# Designing a minibinder for SlyA

The target is the transcriptional regulator SlyA from Pirellulaceae.

Target sequence: MTESSLSDTLHRLMHAYKRQLRAGIETQQISLPITQLRVLKCIGRIPECTARSIAQRMNQDKGQLARLLNELTDVALIDKMANPQDRRSHFLVLTSAGKQILAKLEVVEKQAAGQMTRGLSSKEIKTFIRIAAAMMENSDDGGTSKRGTQRDG

Starting binder: SAAERLEELAKELDGEDEEQFARNALEILRDIREEGRYDELDEFEEAFYKIANKNDLDNDYQREVYKLIRELKAERQ

All structures and binding changes described here are computed predictions, not experimental observations.

## Variant 1

Problem: Binder Tyr66, in helix 4, rests against target Asp61 and Gln64. Does Tyr66 to Arg strengthen predicted binding?

Solution: No, predicted binding stays about the same, and the starting design remains the template, the best design so far. Arg66 keeps both neighbours, but binder Arg70 loses its salt bridge to Asp61 and binder Arg63 its hydrogen bonds to target Asn59. These losses may offset new packing between binder Tyr49 and target Leu68.

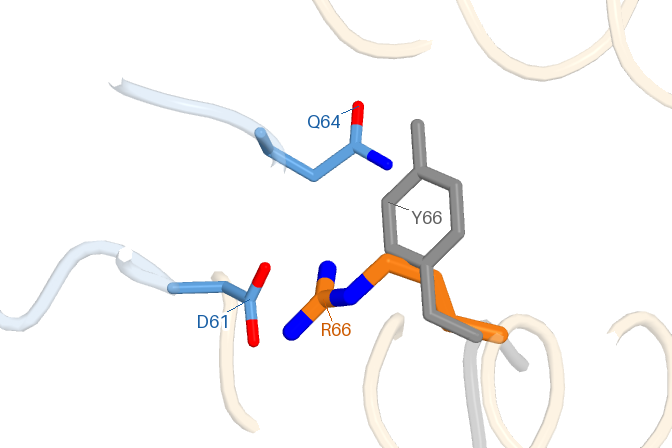
Tyr66 to Arg beside target Asp61 and Gln64, with the old side chain gray, the new one orange and target residues blue. These views use one predicted model apiece and draw its polar contacts as dashes; the discussion ignores those that don't recur across predictions.

## Variant 2

Problem: Binder Asp17 has no stable contact, Asn53 forms backbone hydrogen bonds with target Ile34 and Thr35, and Asp56 bonds to target Lys18, Thr35 and Arg38. Are Asp17 to Gln, Asn53 to Gln and Asp56 to Phe together predicted to strengthen or weaken binding?

Solution: They are predicted to weaken it, so the template stays. The binder cannot be placed reliably. One possible cause is that phenylalanine cannot reproduce the salt bridge to Arg38.

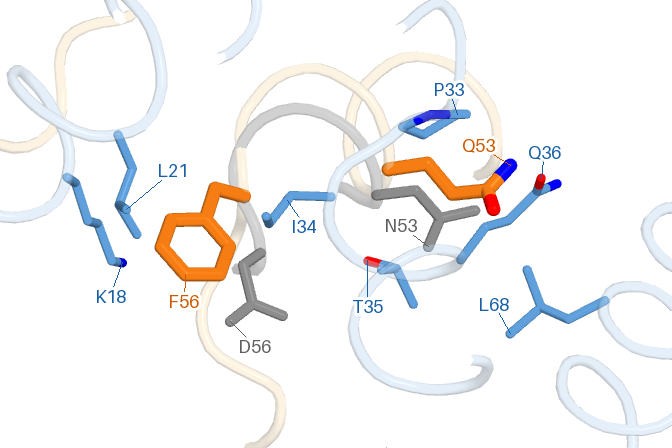
Asn53 to Gln and Asp56 to Phe near target Lys18, Pro33, Ile34 and Thr35.

## Variant 3

Problem: Binder Glu16 and Glu45 graze target His15 and Gln64 respectively, while binder Asn55 hydrogen-bonds to target Lys18 and Arg22. What would you expect from Glu16 to Pro, Glu45 to Ser and Asn55 to Thr?

Solution: Predicted binding is far weaker, and the variant is dropped. There is no trustworthy complex to explain why, though proline might distort its loop, and branched threonine suits helices poorly.

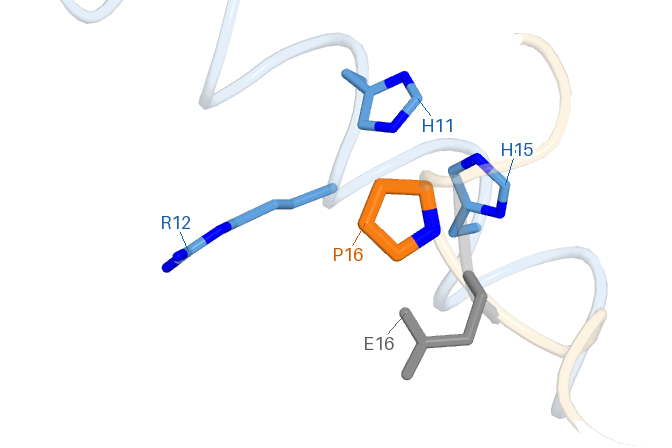
Glu16 to Pro, overlaid on the template's pose, near target His11, Arg12 and His15.

## Variant 4

Problem: Binder Asn55, in helix 3, bonds to target Lys18 and Arg22, and binder Arg63, in helix 4, to target Asn59. Does Asn55 to Tyr with Arg63 to Lys strengthen predicted binding?

Solution: Yes, predicted binding strengthens, and this becomes the template. Tyr55 trades hydrogen bonds for packing against Arg22, while Lys63 keeps the Asn59 bonds and also reaches target Asp61. Binder Asp14 gains a backbone hydrogen bond with target Arg19. Either replacement could help, since a ring suits arginine's flat end and lysine suits an acidic neighbour.

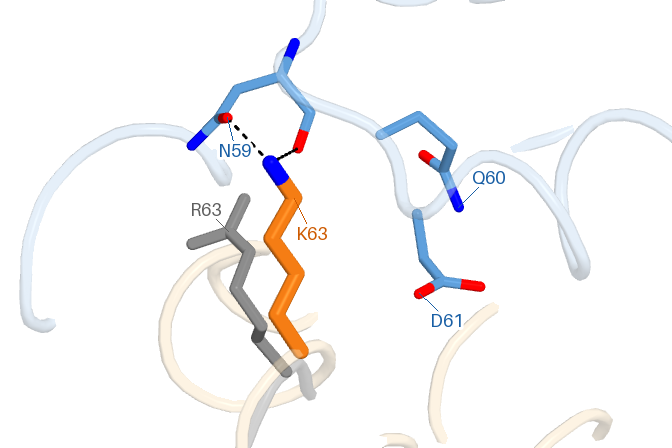
Arg63 to Lys beside target Asn59, Gln60 and Asp61.

## Variant 5

Problem: Binder Glu45, in helix 3, now hydrogen-bonds to target Gln64. Is Glu45 to Asp predicted to strengthen or weaken binding?

Solution: It is predicted to strengthen it, and is kept. Asp45 forms a salt bridge with target Arg67, already the partner of binder Glu46. The shorter side chain apparently positions the same charge better.

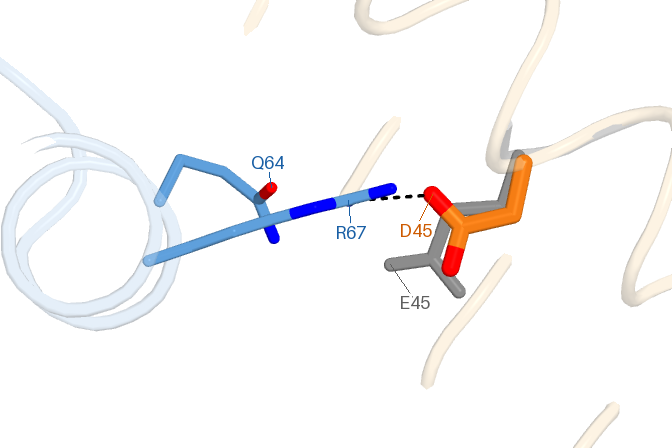
Glu45 to Asp with target Gln64 and Arg67.

## Variant 6

Problem: Binder Glu7, in helix 1, has no lasting contact with the target. What, if anything, would you expect Glu7 to Arg to do?

Solution: Probably nothing, as computed binding is similar, and the template stays. Arg7 also lacks a target partner, which likely makes the charge reversal unimportant.

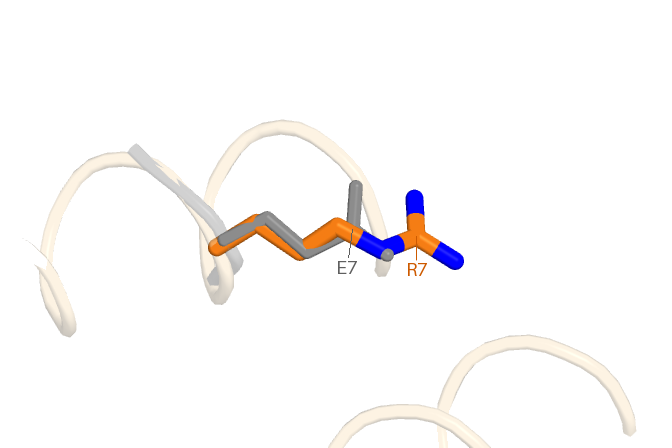
Glu7 to Arg, with no target residue near enough to draw.

## Variant 7

Problem: Binder Asp14, in a loop, touches target Arg19 and pairs with Arg22. Binder Asn53 nestles against target Pro33, Thr35 and Gln36. Does Asp14 to Ser with Asn53 to Ala strengthen predicted binding?

Solution: No, predicted binding gets weaker, and neither is kept. Ser14 has a backbone hydrogen bond with Arg19 but no salt bridge. Ala53 retains the backbone bonds but stops packing against Thr35 and Gln36. Either loss could matter.

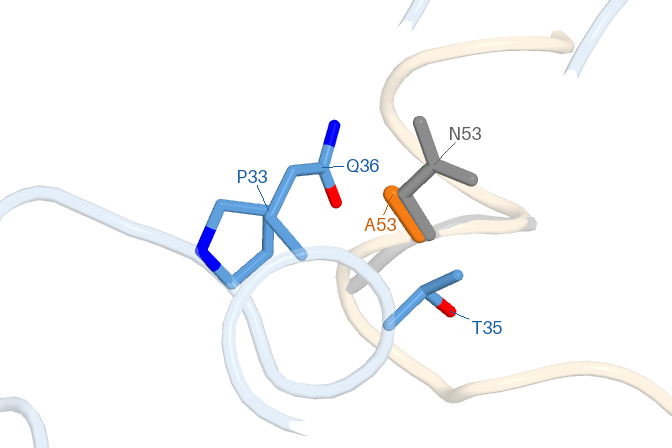
Asn53 to Ala beside target Pro33, Thr35 and Gln36.

## Variant 8

Problem: Binder Lys54 lies against target Arg22, and binder Asp56, in the loop after helix 3, bonds to target Thr35 and Arg38. Is Lys54 to Asp with Asp56 to Thr predicted to strengthen or weaken binding?

Solution: The pair is predicted to weaken it and is discarded. Asp54 only brushes Arg22. Thr56 adds a hydrogen bond to target Lys18, apparently too little to make up for losing Thr35 and Arg38.

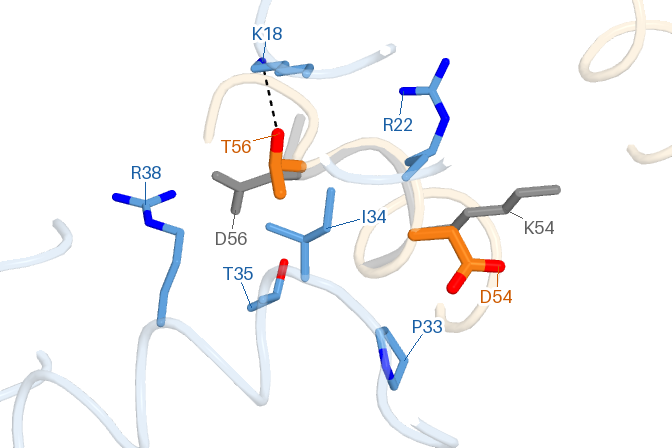
Lys54 to Asp and Asp56 to Thr near target Lys18, Arg22, Thr35 and Arg38.

## Variant 9

Problem: Binder Leu13 skims target His15, binder Lys54 leans on target Arg22, and binder Leu57 has no regular partner. What would you expect from Leu13 to Phe, Lys54 to Tyr and Leu57 to Ile?

Solution: Predicted binding strengthens, and all three enter the template. Tyr54 joins Tyr55 against Arg22, while Phe13 and Ile57 make no stable target contact. Binder Asp14 gives up its Arg22 salt bridge and, with binder Glu16, engages His15. Aromatic packing may explain the gain, but no replacement is tested alone.

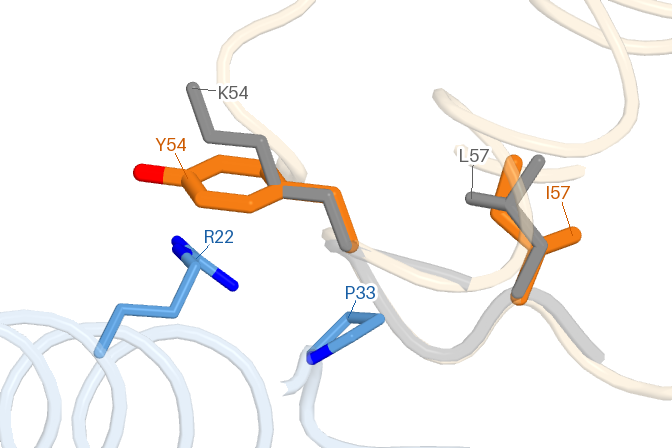
Lys54 to Tyr and Leu57 to Ile with target Arg22 and Pro33.

## Variant 10

Problem: Binder Asn59, in helix 4, hydrogen-bonds to target Gln60 and the backbone of target Met58. Does Asn59 to Trp strengthen predicted binding?

Solution: No, predicted binding weakens, so asparagine stays. Trp59 lies against target Asp61 and Gln64 instead, and binder Asp60 and Lys63 lose their hydrogen bonds to target Asn59. The bulky ring seems to disrupt a whole polar network.

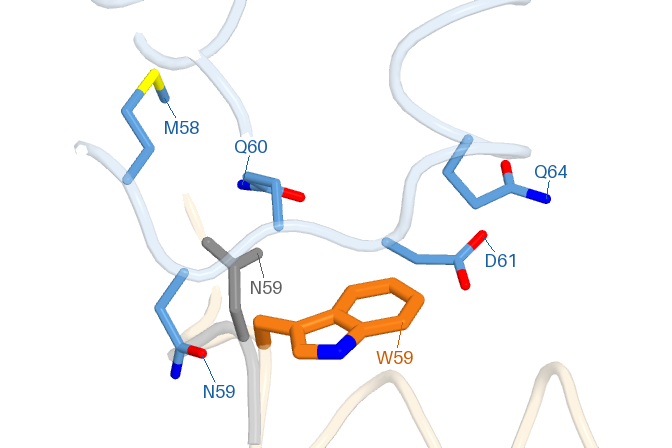
Binder Asn59 to Trp beside target Met58 through Asp61 and Gln64.

## Variant 11

Problem: Binder Asp56 has a hydrogen bond to target Thr35 and a salt bridge to target Arg38. Is Asp56 to Leu predicted to strengthen or weaken binding?

Solution: It is predicted to weaken it, and is not kept. Leu56 fits against target Lys18, Ile34, Thr35 and Arg38 but makes neither of those bonds. Since leucine has a similar shape, the carboxylate is probably what counts.

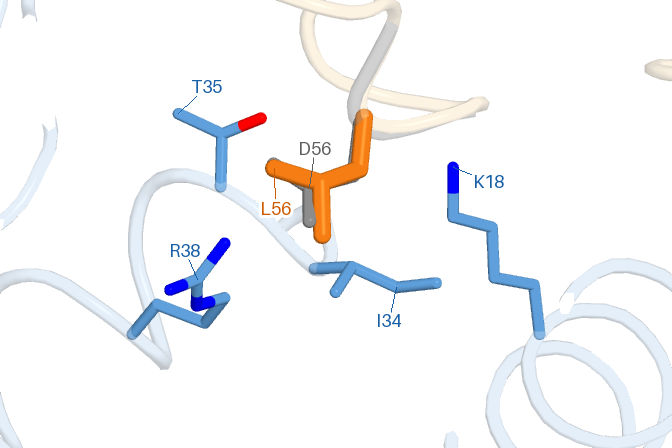
Asp56 to Leu among target Lys18, Ile34, Thr35 and Arg38.

## Variant 12

Problem: Binder Asp45 pairs with target Arg67, and binder Asn59 bonds to target Met58 and Gln60. What would you expect from Asp45 to Tyr with Asn59 to Asp?

Solution: Computed binding weakens, leaving the template unchanged. Tyr45 exchanges the salt bridge for hydrogen bonds to target Gln64 and Arg67. Asp59 still touches the target loop but loses its hydrogen bonds, plausibly because it lacks asparagine's donor group.

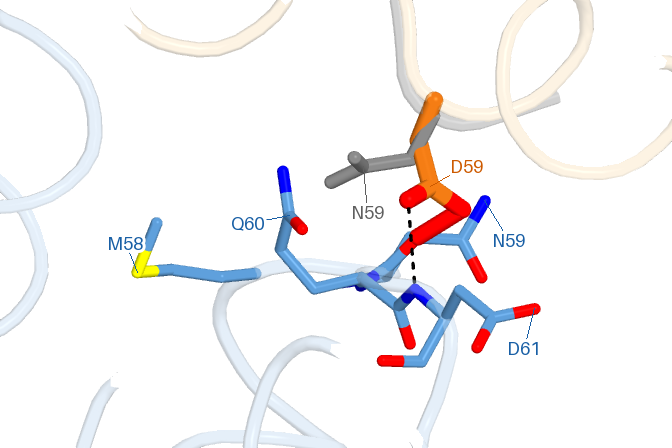
Binder Asn59 to Asp beside target Met58 through Asp61.

## Variant 13

Problem: Binder Asp45 and Glu46 form salt bridges with target Arg67, as binder Asp56 does with target Arg38. Do Asp45 to Pro, Glu46 to Arg and Asp56 to Leu strengthen predicted binding?

Solution: No, predicted binding is much weaker, and none is kept. No dependable arrangement emerges. Likely causes include the missing acids, a proline within helix 3 and a positive charge facing Arg67.

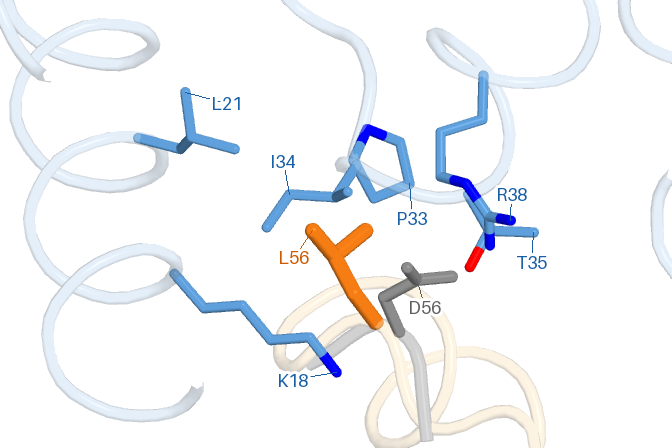
Asp56 to Leu, overlaid on the template's pose, near target Lys18, Ile34, Thr35 and Arg38.

## Variant 14

Problem: Binder Glu16 touches target His15, and binder Asp60 hydrogen-bonds to target Asn59. Is Glu16 to Asp with Asp60 to Asn predicted to strengthen or weaken binding?

Solution: Neither; predicted binding stays about the same, and the template stands. Both contacts survive, which may explain the tie. A new backbone hydrogen bond between Asp16 and target His11 brings no evident benefit.

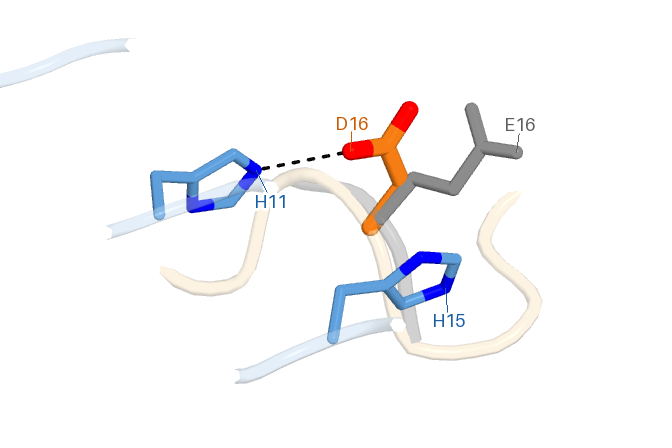
Glu16 to Asp beside target His11 and His15.

## Variant 15

Problem: Binder Glu46 pairs with target Arg67, binder Tyr55 rests on target Arg22, and binder Lys63 meets target Asn59 and Asp61. What would you expect from Glu46 to Asp, Tyr55 to Asn and Lys63 to Arg?

Solution: Modelled binding weakens, so the variant is set aside. Asp46 keeps the salt bridge, but Asn55 and Arg63 lose the packing their predecessors made. Undoing variant 4 is the likely cost.

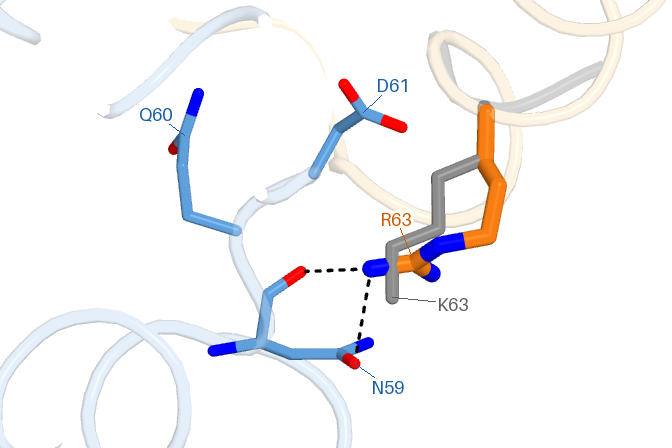
Lys63 to Arg beside target Asn59, Gln60 and Asp61.

## Variant 16

Problem: Binder Glu18, Asp45 and Asp56 form salt bridges with target Lys18, Arg67 and Arg38 respectively. Do Glu18 to Asp, Asp45 to Gln and Asp56 to Tyr strengthen predicted binding?

Solution: No, predicted binding gets weaker, and the template stays. Asp18 holds on to Lys18, but the other bridges vanish. Tyr56 packs more widely, reaching target Met58, yet this apparently cannot compensate.

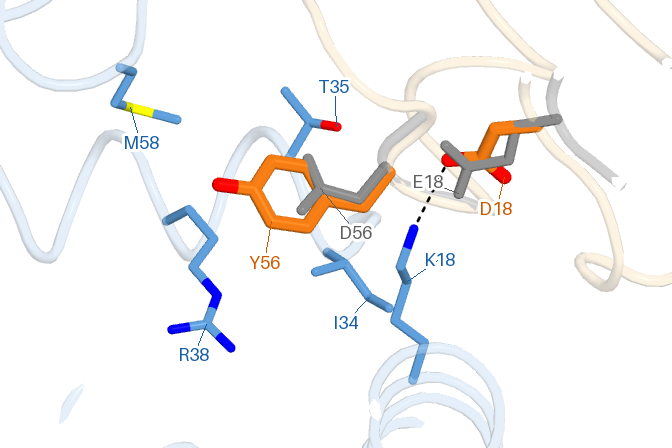
Asp56 to Tyr and Glu18 to Asp near target Lys18, Thr35, Arg38 and Met58.

## Variant 17

Problem: Binder Glu16, in a loop, sits against target His15. Is Glu16 to Gln predicted to strengthen or weaken binding?

Solution: Neither; predicted binding is similar, and glutamate stays. Gln16 makes the same contact, suggesting that charge is dispensable here.

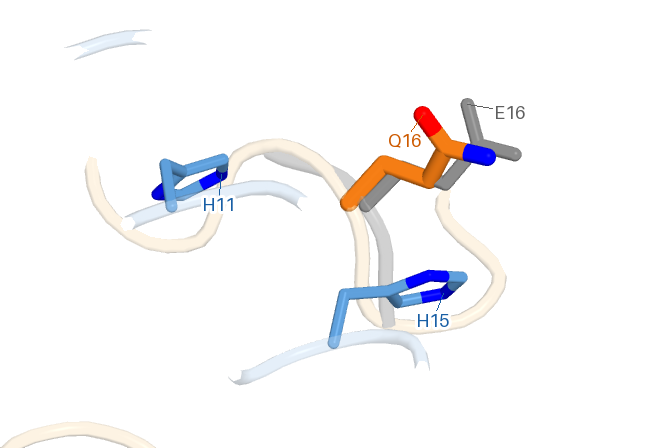
Glu16 to Gln beside target His11 and His15.

## Variant 18

Problem: Binder Glu18, in helix 2, pairs with target Lys18, while binder Asn59 and Asp60 hydrogen-bond along target Met58 through Gln60. What would you expect from Glu18 to Trp, Asn59 to Phe and Asp60 to Thr?

Solution: Weaker binding is predicted, and none is kept. Trp18 and Thr60 disengage, Phe59 offers only packing, and binder Lys63 lets go of target Asn59. These polar losses probably outweigh new backbone hydrogen bonds with target His15 and Leu68.

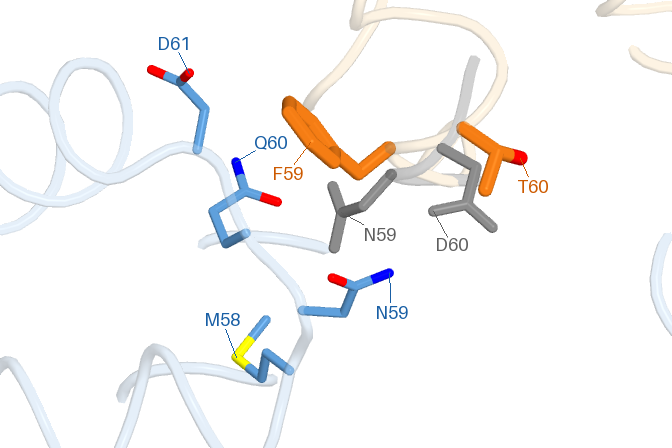
Binder Asn59 to Phe and Asp60 to Thr beside target Met58 through Asp61.

## Variant 19

Problem: Binder Asp45 pairs with target Arg67, binder Lys63 engages target Asn59 and Asp61, and binder Tyr66 touches target Gln64. Do Asp45 to Glu, Lys63 to Ala and Tyr66 to Phe strengthen predicted binding?

Solution: No, predicted binding falls sharply, and the template is retained. Phe66 still meets Gln64, but Glu45 and Ala63 have no stable target partners, making them the likelier causes.

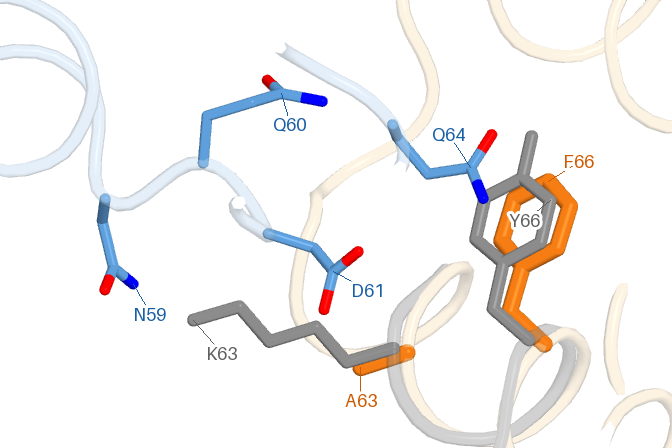
Lys63 to Ala and Tyr66 to Phe near target Asn59, Asp61 and Gln64.

## What the predictions favor

The best design is variant 9, predicted to bind far better than the start, with a confidently modelled interface. It carries Leu13 to Phe, Glu45 to Asp, Lys54 to Tyr, Asn55 to Tyr, Leu57 to Ile and Arg63 to Lys.

Final binder: SAAERLEELAKEFDGEDEEQFARNALEILRDIREEGRYDELDEFDEAFYKIANYYDIDNDYQKEVYKLIRELKAERQ

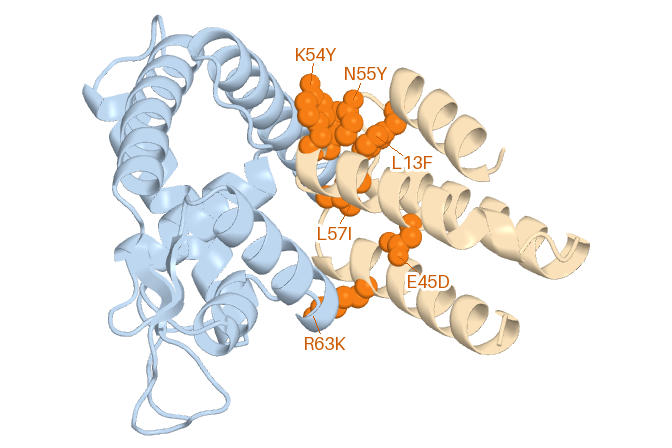
The final complex, with the target pale blue, the binder pale orange and the replaced side chains as orange spheres.

The predictions favor acids facing the target's basic residues: binder Asp56 at Arg38, Asp45 and Glu46 at Arg67, and Glu18 at Lys18. Length matters at position 45, where aspartate outperforms glutamate.

Along binder helix 3, the favored design sets Tyr49 against target Arg67 and Glu71, Asn53 against target Pro33, Thr35 and Gln36, and Tyr54 and Tyr55 against target Arg22, though those two rings are tested only alongside other replacements. The target loop from Asn59 to Asp61 appears to want polar partners, supplied by binder Asn59, Asp60, Lys63 and Arg70.

Binder position 7 tolerates arginine and position 16 conservative replacements, without predicted gain. The predictions argue against trading the polar bonds at binder positions 56 and 59 for hydrophobic bulk. Less directly, they also discourage trimming positions 53 and 63 to alanine or placing proline at 16 or 45.